A binder at this site has to cover exposed leucines, alanines and aromatic rings on a mostly helical surface while accommodating the charged side chains around them. The target is a PilT protein domain protein from Arcanobacterium haemolyticum, and the starting design, an 80-residue minibinder, meets it with β-strands and their connecting loops. Every structure and binding outcome here is a prediction, with nothing measured experimentally.

Target: MIYLDTSAAAKLFLPESGTERVKGYLRSGETIVSSTLLRTELIRTLVRSLDSVVEHTLIPDYVDALLPAITLISVSDPILSQSEGILGHSKTLDALHIATALSVNSSGDPVKILTFDKNFAACAKRCGFDVLET

Starting binder: MLELFLIQLPPDEDGRPSFVFVDVPEDEAEEVFERRAEEAFRRGIEAVYVLVKDADTGRPHGVGVARRDPRFSRFRLPRR

The predicted pose of the binder on its target:
């Protein structure tokens, strides 16, 4: 199971380095999972990163084309509570993503983190997650 | 050249989404998308989404969806 954060998802839309790594992981055949927070975060990232009116008209359709291929986990009360207990320095959104990853993690299909955000990667490693090479 | 990022969605009980990346000339993009979608429908895929990028710049260039009923299919390459 691969947990996809916003920094990794954005590689599919933006002219950034690392796109080929993300494509490779998508073709692995593993289930792609994330939080419902991903939709809002991804839209906000694209709005910030794209500067033309024409590109902005594509943003909702782009996000809505990708998200059906991702298993999105709602931010439930148990996930909120678990995020409050994440030790160490982390932003609230990072703790919520970690708590979401913990909620679906299992010995039979362990979660691997796909991210280009160094702070999120470090947080995930401290919580015992395998972080995929990028 | 354009890059088509095809997202192929089977019915829920039949499997997991699959992903295809192909570079095509701009004037062939819609035809290639439609042909690839028809091939996917023959394999039991329910819907095919496409994200289109300019292959040279990596910037967004278009979007589409294909369904078996073409009245619910769209392919859009807005002007730059």
């Amino acid at each position: 199971m691969i947990y996809l954060d916003t920094s990794a998802a954005a590689k599919l839309f933006l002219p950034e380095s690392g796109t080929e790594r993300v494509k490779g992981y998508l073709r692995s055949g593993e289930t792609i999972v994330s939080s419902t927070l991903l939709r809002t975060e991804l839209i906000r990232t694209l709005v910030r990163s794209l500067d033309s009116v024409v590109e902005h008209t594509l943003i909702p359709d782009y996000v809505d084309a990708l998200l059906p291929a991702i298993t999105l986990i709602s931010v439930s009360d148990p996930i909120l509570s678990q995020s409050e207990g994440i030790l160490g320095h982390s932003k609230t959104l990072d703790a919520l993503h970690i708590a979401t990853a913990l909620s679906v993690n299992s010995s039979g299909d362990p979660v691997k983190i796909l991210t280009f955000d160094k702070n999120f990667a470090a947080c995930a490693k401290r919580c015992g997650f395998d972080v995929l090479e990028t | 050249m354009l890059e088509l990022f095809l997202i192929q969605l089977p019915p829920d009980e039949d499997g997991r989404p699959s992903f295809v990346f192909v570079d095509v000339p701009e004037d062939e993009a819609e035809e290639v998308f439609e042909r690839r979608a028809e091939e996917a429908f023959r394999r039991g895929i329910e819907a095919v989404y496409v994200l289109v990028k300019d292959a040279d710049t990596g910037r967004p260039h278009g979007v589409g969806v294909a369904r078996r009923d073409p009245r619910f299919s769209r392919f859009r390459l807005p002007r730059r």

Each variant is built on the running best, initially this starting design, and compared with it. Changes always refer to the binder.

## Variant 1: F5N, V63F

F5, on the first strand, packs against target L12 and L66; V63, on the fourth, against target D61 and Y62. With F5N and V63F, the binder is predicted to bind far worse. N5 only grazes the target, while F63 keeps the valine's partners. Putting a small amide over two leucines is a plausible cost, though the changes are not separated.

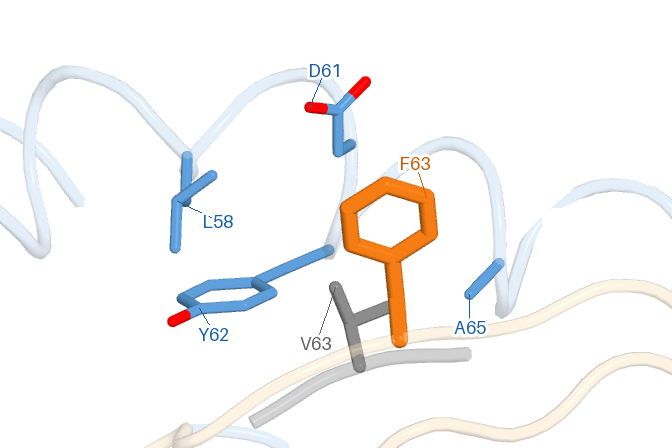
V63F near target L58, D61, Y62 and A65, with the old side chain gray, the new one orange and target residues blue, as in all close-ups. Dashes in these pictures mark polar contacts in a single prediction; the discussion ignores those that don't recur across predictions.

## Variant 2: F5L, F19I

F5 covers target L12 and L66, and second-strand F19 covers target L26 and A69. Were the binder to take on F5L and F19I, the predicted result would be weaker binding. L5 hardly reaches target L12, and I19 keeps only L26. Both remain hydrophobic, so the problem may be reach.

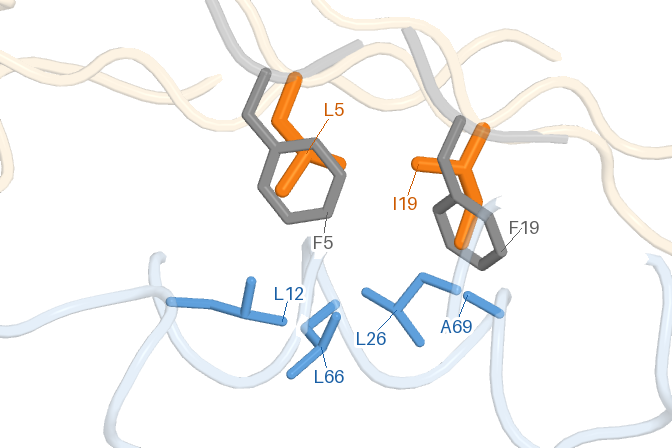
F19I and F5L with target L12, L26, L66 and A69.

## Variant 3: E3R, K53V, G58K, G62A

On the strands, E3 pairs with target K23 close to E20, K53 packs on target F13, and G62 hydrogen-bonds through its backbone to target Y62. Loop residue G58 brushes target F13 to P15. This variant's computed binding falls far below the running best. The binder docks differently, and none of the new residues makes substantial contact, so blame is hard to assign.

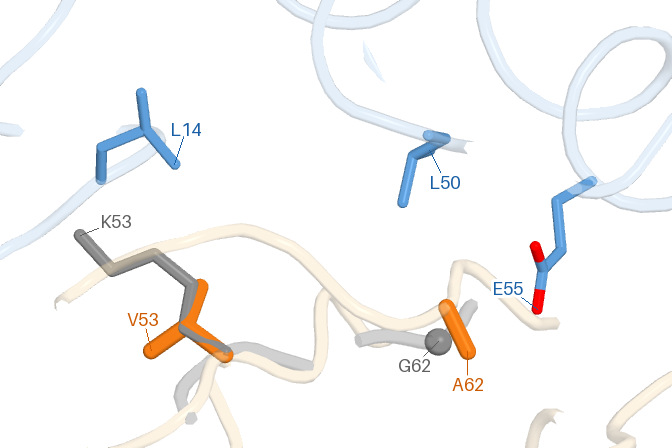
K53V and G62A near target L14, L50 and E55, with the old binder laid onto the new pose.

## Variant 4: F5L, P17L

F5 lies on target L12 and L66, and loop residue P17 on target A69. Here the prediction is worse binding. L17 still meets A69, but L5 has no steady contact, and binder R16 loses its hydrogen bonds to target G29 and T31. Leucine again seems a poor fit at 5, and removing the proline may loosen the loop.

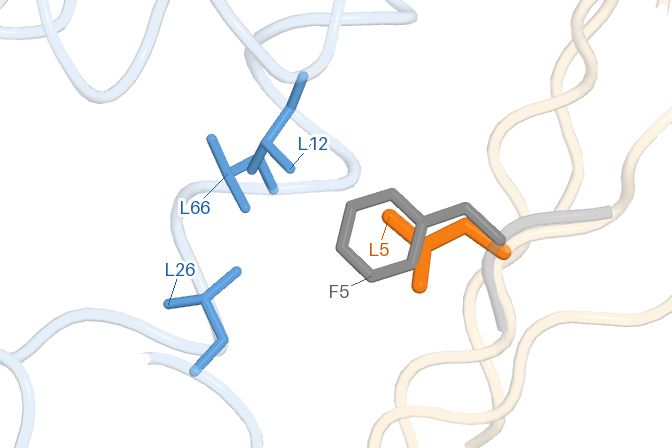
F5L with target L12, L26 and L66.

## Variant 5: Y49W, V52S

On the third strand, Y49 rests on target A65 and the V52 backbone hydrogen-bonds to target Y62. Taking on both changes would, by prediction, cost binding. W49 and S52 preserve those contacts, but binder R76 loses its salt bridge to target D61. Serine favors strands less than valine does, which might matter.

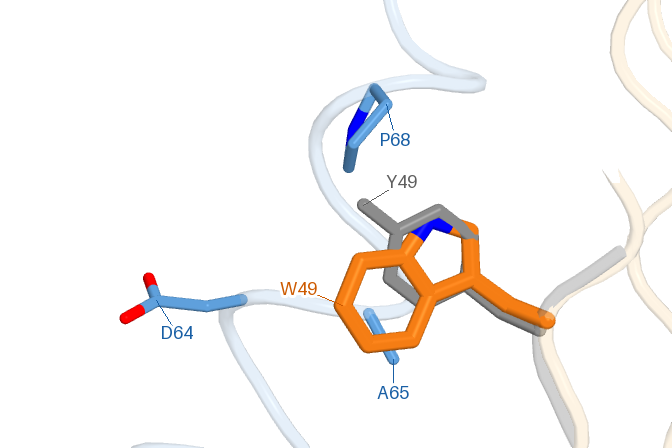
Y49W beside target D64, A65 and P68.

## Variant 6: Y49W, G62S

Y49, on target A65, again becomes tryptophan, now with serine replacing G62, the backbone partner of target Y62. The variant is expected to bind less strongly than the running best. Both contacts survive, but binder F21 slips off target R27 and, as in variant 5, binder K53 leaves target F13. The larger ring may be nudging the sheet, although it is never tested alone.

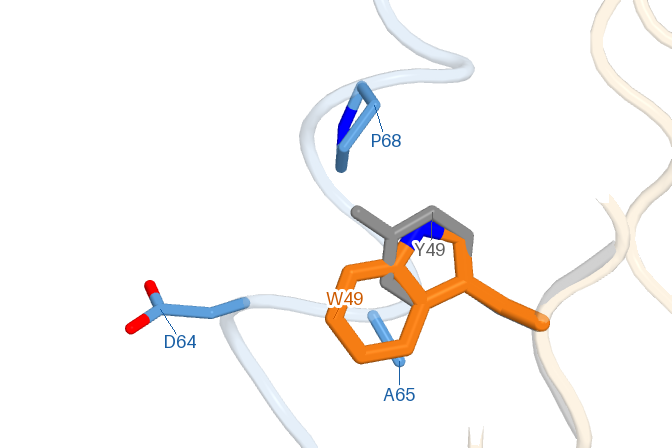
Y49W in this variant, with target D64, A65 and P68.

## Variant 7: I7Y, R80M

First-strand I7 packs on target L66, while terminal R80 has no steady partner. This pair comes out far worse in predicted binding. Y7 touches target A65, L66 and A69 and hydrogen-bonds to the backbone of the first two; M80 stays free. Binder L9 loses target A69, hinting at crowding, but the contacts do not explain so large a drop.

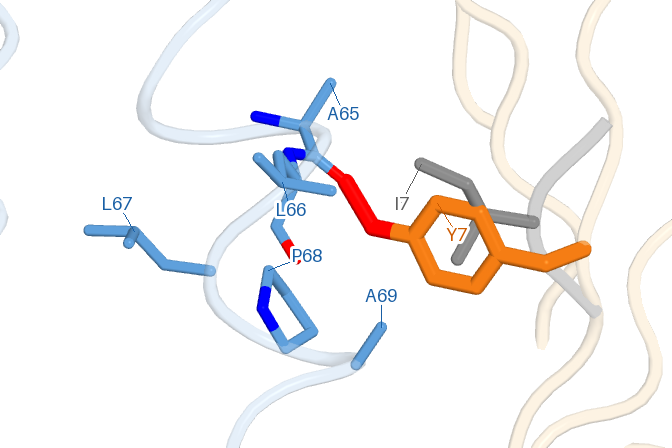
I7Y against target A65 through A69.

## Variant 8: T57Q, P60R

In the loop between the third and fourth strands, T57 skims target P15 and P60 packs on target L50 and Y62. With these changes, the binder would be expected to lose a great deal of binding. Neither Q57 nor R60 finds a steady contact, and binder R59 loses its salt bridge to target E55. A long, charged side chain probably suits the leucine and tyrosine surface poorly.

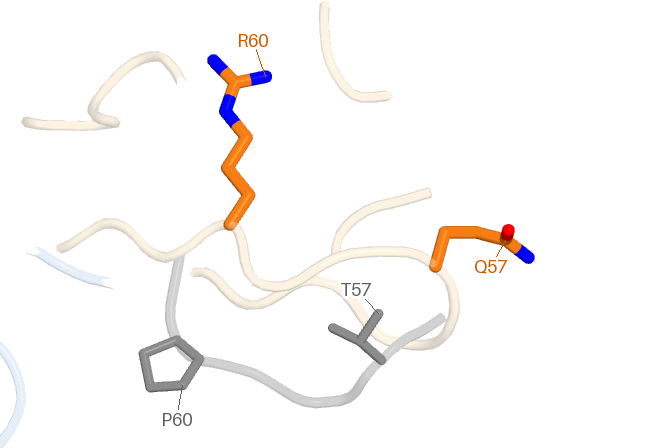
P60R and T57Q, with the old binder laid onto the new pose and no target residue close enough to draw.

## Variant 9: F19M, K53E

F19 covers target L26 and A69, and K53 lies against target F13. Modelled binding for this variant is far weaker than for the running best. M19 retains both partners, whereas E53 abandons F13 for a salt bridge with target K23. That new pairing may pull the strand out of place, since binder V52 also loses its backbone bond to target Y62.

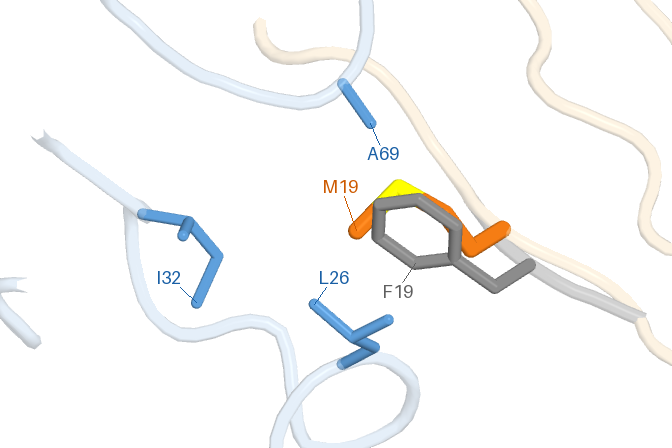
F19M with target L26, I32 and A69.

## Variant 10: L9Y, F21E, K53G, R76E

All four sit on strands. L9 packs on target P68 and A69, F21 on K23 and R27, and K53 on F13, while R76 bonds to target D61 and the T57 backbone. The combination is predicted to bind worse. Y9 adds hydrogen bonds to the target backbone, and E21 pairs with K23 and R27 but approaches the like-charged target E20. G53 and E76 contribute little. The polar gains apparently fail to cover the losses.

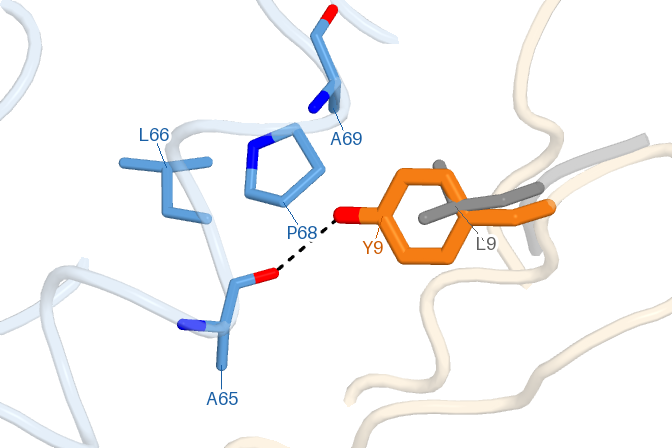
L9Y with target A65, L66, P68 and A69.

## Variant 11: F5M, P60S

F5 packs on target L12 and L66, and P60 on target L50 and Y62. Were the binder to adopt F5M and P60S, predicted binding would improve, and this becomes the running best. M5 holds L12, perhaps because its flexible, unbranched chain reaches where leucine and asparagine cannot. S60 keeps Y62 and hydrogen-bonds to the target F13 backbone, while binder K53 gains target L12 and the K11 backbone. Either change could be responsible.

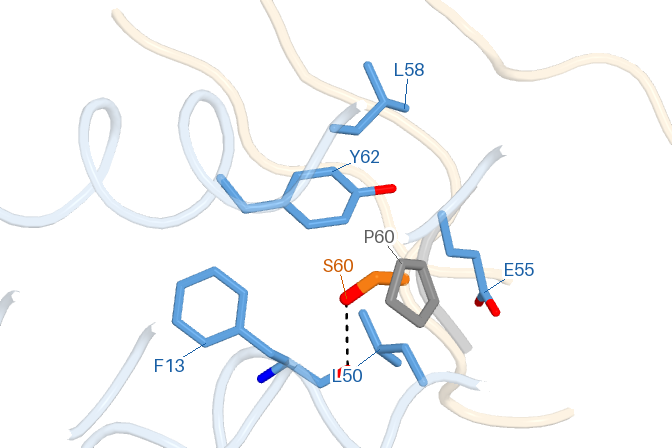
P60S among target F13, L50, E55, L58 and Y62.

## Variant 12: Y49L, K53V

Y49 now spans target A65 and P68; K53 packs on target L12 and F13 and hydrogen-bonds to the K11 backbone. The variant's predicted binding is far poorer than the running best's. No reliable docking emerges, so new contacts cannot be read. Shortening both side chains may remove support at two separate parts of the site.

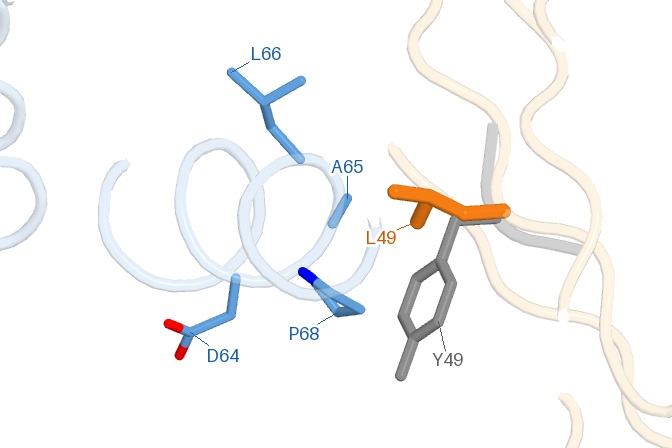
Y49L near target D64, A65, L66 and P68, with the variant laid onto the earlier design's pose.

## Variant 13: H61R, R79P

Fourth-strand H61 only brushes target Y62, and R79, in the tail, only brushes target V54. This pair is predicted to bind better, and both changes are carried forward. R61 lightly touches target L58 and Y62, P79 has no steady partner, and binder R76 gains packing on L58. The contacts explain little, though proline might steady the tail.

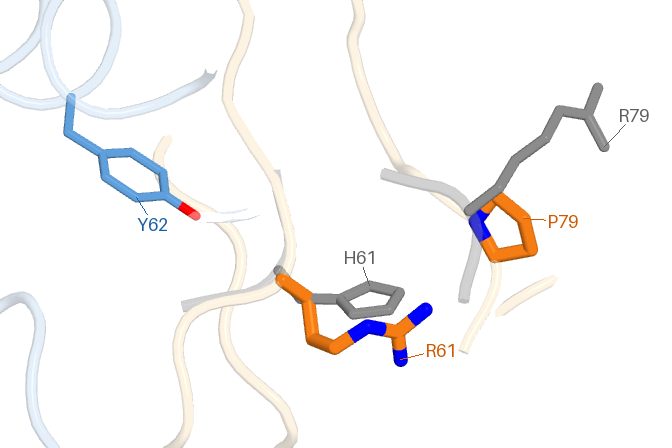
H61R and R79P, shown with target Y62.

## Variant 14: L9A, F21Y, V63I, R76P

L9 covers target P68 and A69, F21 covers K23 and R27, and V63 covers D61 and Y62; R76 engages target T57, L58 and D61. Accepting these changes would bring a large predicted loss of binding. The binder shifts to another pose, where Y21 and I63 find new partners but A9 and P76 hardly touch. Trimming the leucine and putting proline in a strand could each undermine the original fit.

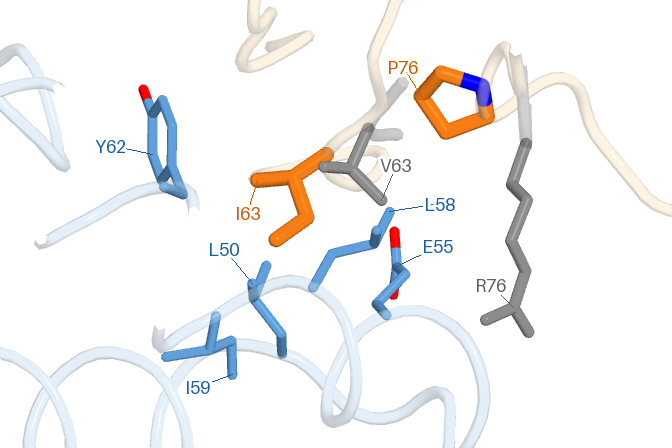
V63I and R76P near target L50, E55, L58, I59 and Y62, with the old binder laid onto the new pose.

## Variant 15: L9I, L51I, S60L, R76L

L9 sits on target P68 and A69, and third-strand L51 on target F13, Y62 and A65. S60 contacts target F13 and Y62, and R76 target T57, L58 and D61. This variant is computed to bind more strongly and becomes the running best.

I9 keeps its partners, I51 keeps F13 and A65, and L60 packs against F13, L50 and Y62 together. L76 merely grazes L58, so the salt bridge to target D61 is dispensable here. Filling the hydrophobic patch at 60 is an attractive explanation, and isoleucine suits strands, but no change is isolated.

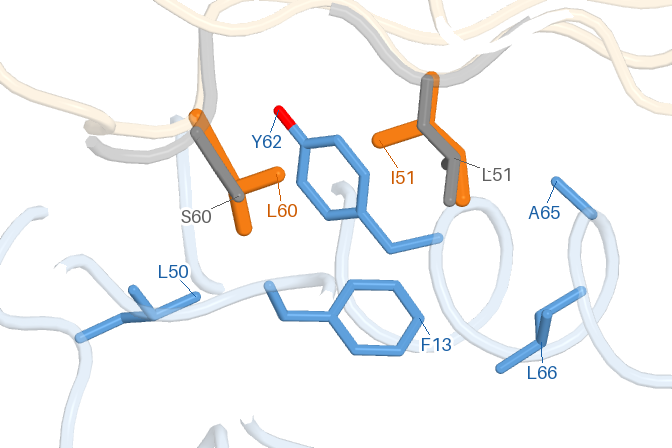
L51I and S60L with target F13, L50, Y62, A65 and L66.

## Variant 16: G58Y, G62W

G58 skims target F13 to P15, and the G62 backbone bonds to target Y62. With both glycines made aromatic, predicted binding is far worse. Y58 packs on target F13, L14, P15 and T19, but W62 loses the hydrogen bond and binder L60 comes off F13. The added bulk probably disturbs the close approach of this loop and strand.

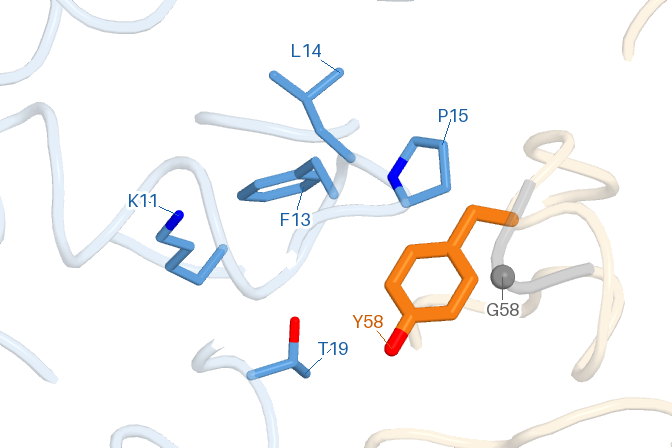
G58Y against target K11, F13, L14, P15 and T19.

## Variant 17: I9L, R16K

I9 packs on target P68 and A69, and loop residue R16 hydrogen-bonds to the target G29 backbone. These changes would leave predicted binding about the same, so the running best stays. L9 and K16 reproduce the contacts, suggesting that both positions tolerate close chemical relatives.

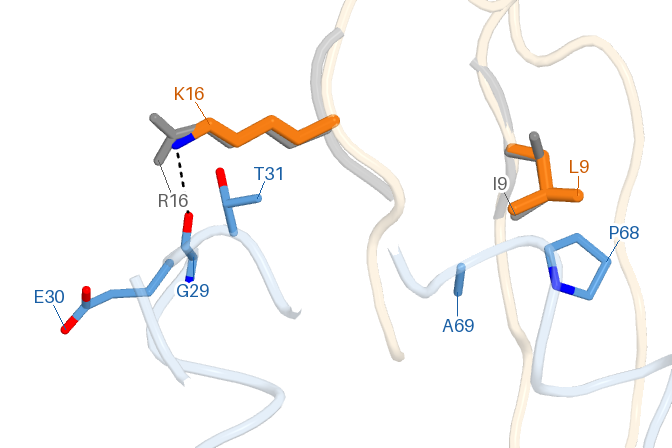
I9L and R16K with target G29, E30, T31, P68 and A69.

## Variant 18: E3K, I51F

E3 pairs with target K23 near E20, and I51 packs on target F13 and A65. Binding is predicted to be far weaker than for the running best. The complex has no dependable pose to inspect. Lysine could be repelled by K23, and phenylalanine may be too large for this central position.

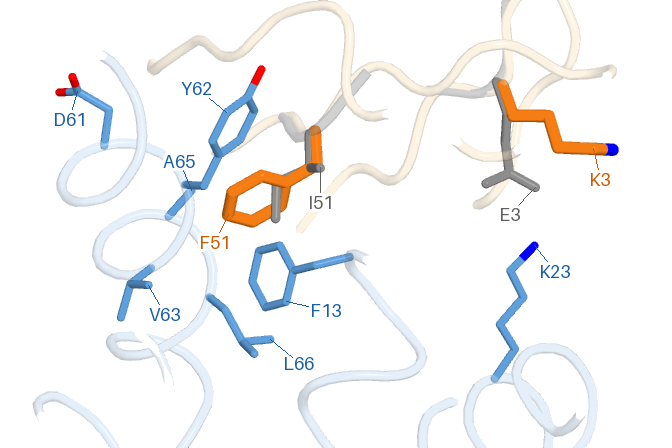
I51F and E3K near target F13, K23, Y62, A65 and L66, with the variant laid onto the earlier design's pose.

## Variant 19: K53M, G62D

K53 now hydrogen-bonds to the target L12 backbone, and G62 to target Y62. This variant is predicted to bind worse. M53 trades its hydrogen bond for packing on target F13 and P15, D62 scarcely touches Y62, and binder P78 leaves target V54 and L58. Aspartate may be unwelcome both for its bulk and for its charge near target D61.

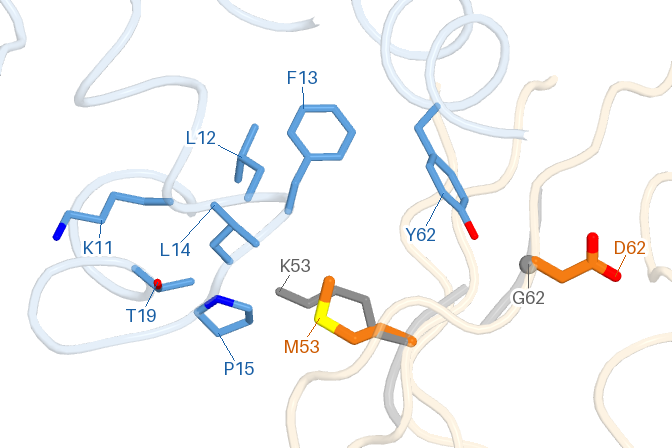
K53M and G62D with target K11 through P15, T19 and Y62.

## What this target wants

The overall best is variant 15, which differs from the start by F5M, L9I, L51I, P60L, H61R, R76L and R79P. It is predicted to bind far better than the starting design, with a confidently modelled interface.

Final binder: MLELMLIQIPPDEDGRPSFVFVDVPEDEAEEVFERRAEEAFRRGIEAVYVIVKDADTGRLRGVGVARRDPRFSRFLLPPR

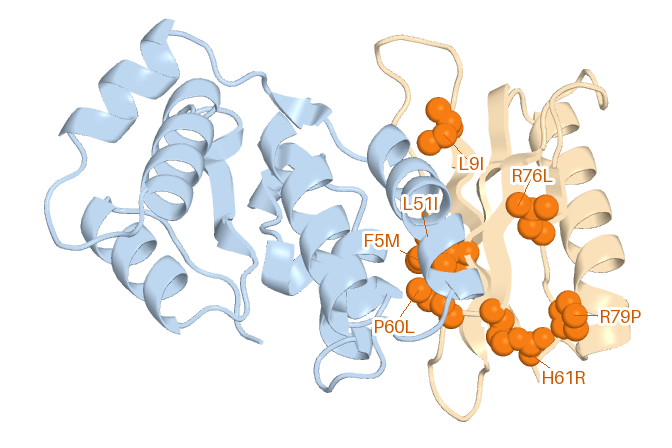
The final complex, with the target pale blue, the binder pale orange and side chains that differ from the start as orange spheres.

The predictions favor a hydrophobic face of carefully sized side chains. Binder M5 meets target L12, I7 meets L66, isoleucine or leucine at 9 meets P68 and A69, and I51 meets F13 and A65. Binder L60 fills the patch formed by target F13, L50 and Y62, with binder V63 and P78 extending coverage toward target D61, V54 and L58. Aromatics persist at binder 19 over target L26, at 21 over K23 and R27, and at 49 over A65 and P68.

Around this face, the predictions favor keeping binder E3 opposite target K23, R59 opposite target D51, arginine or lysine at 16, and K53 and G62 for their hydrogen bonds. Every variant replacing K53 or G62 fares worse, although always alongside other changes.

With the same caveat, they argue against positive charge at binder 3 or 60, leucine or asparagine at 5, tryptophan at 49, and new aromatic bulk at 7, 51, 58 or 62. An extra contact is no guarantee of better predicted binding, especially when it comes at the expense of a neighbor's.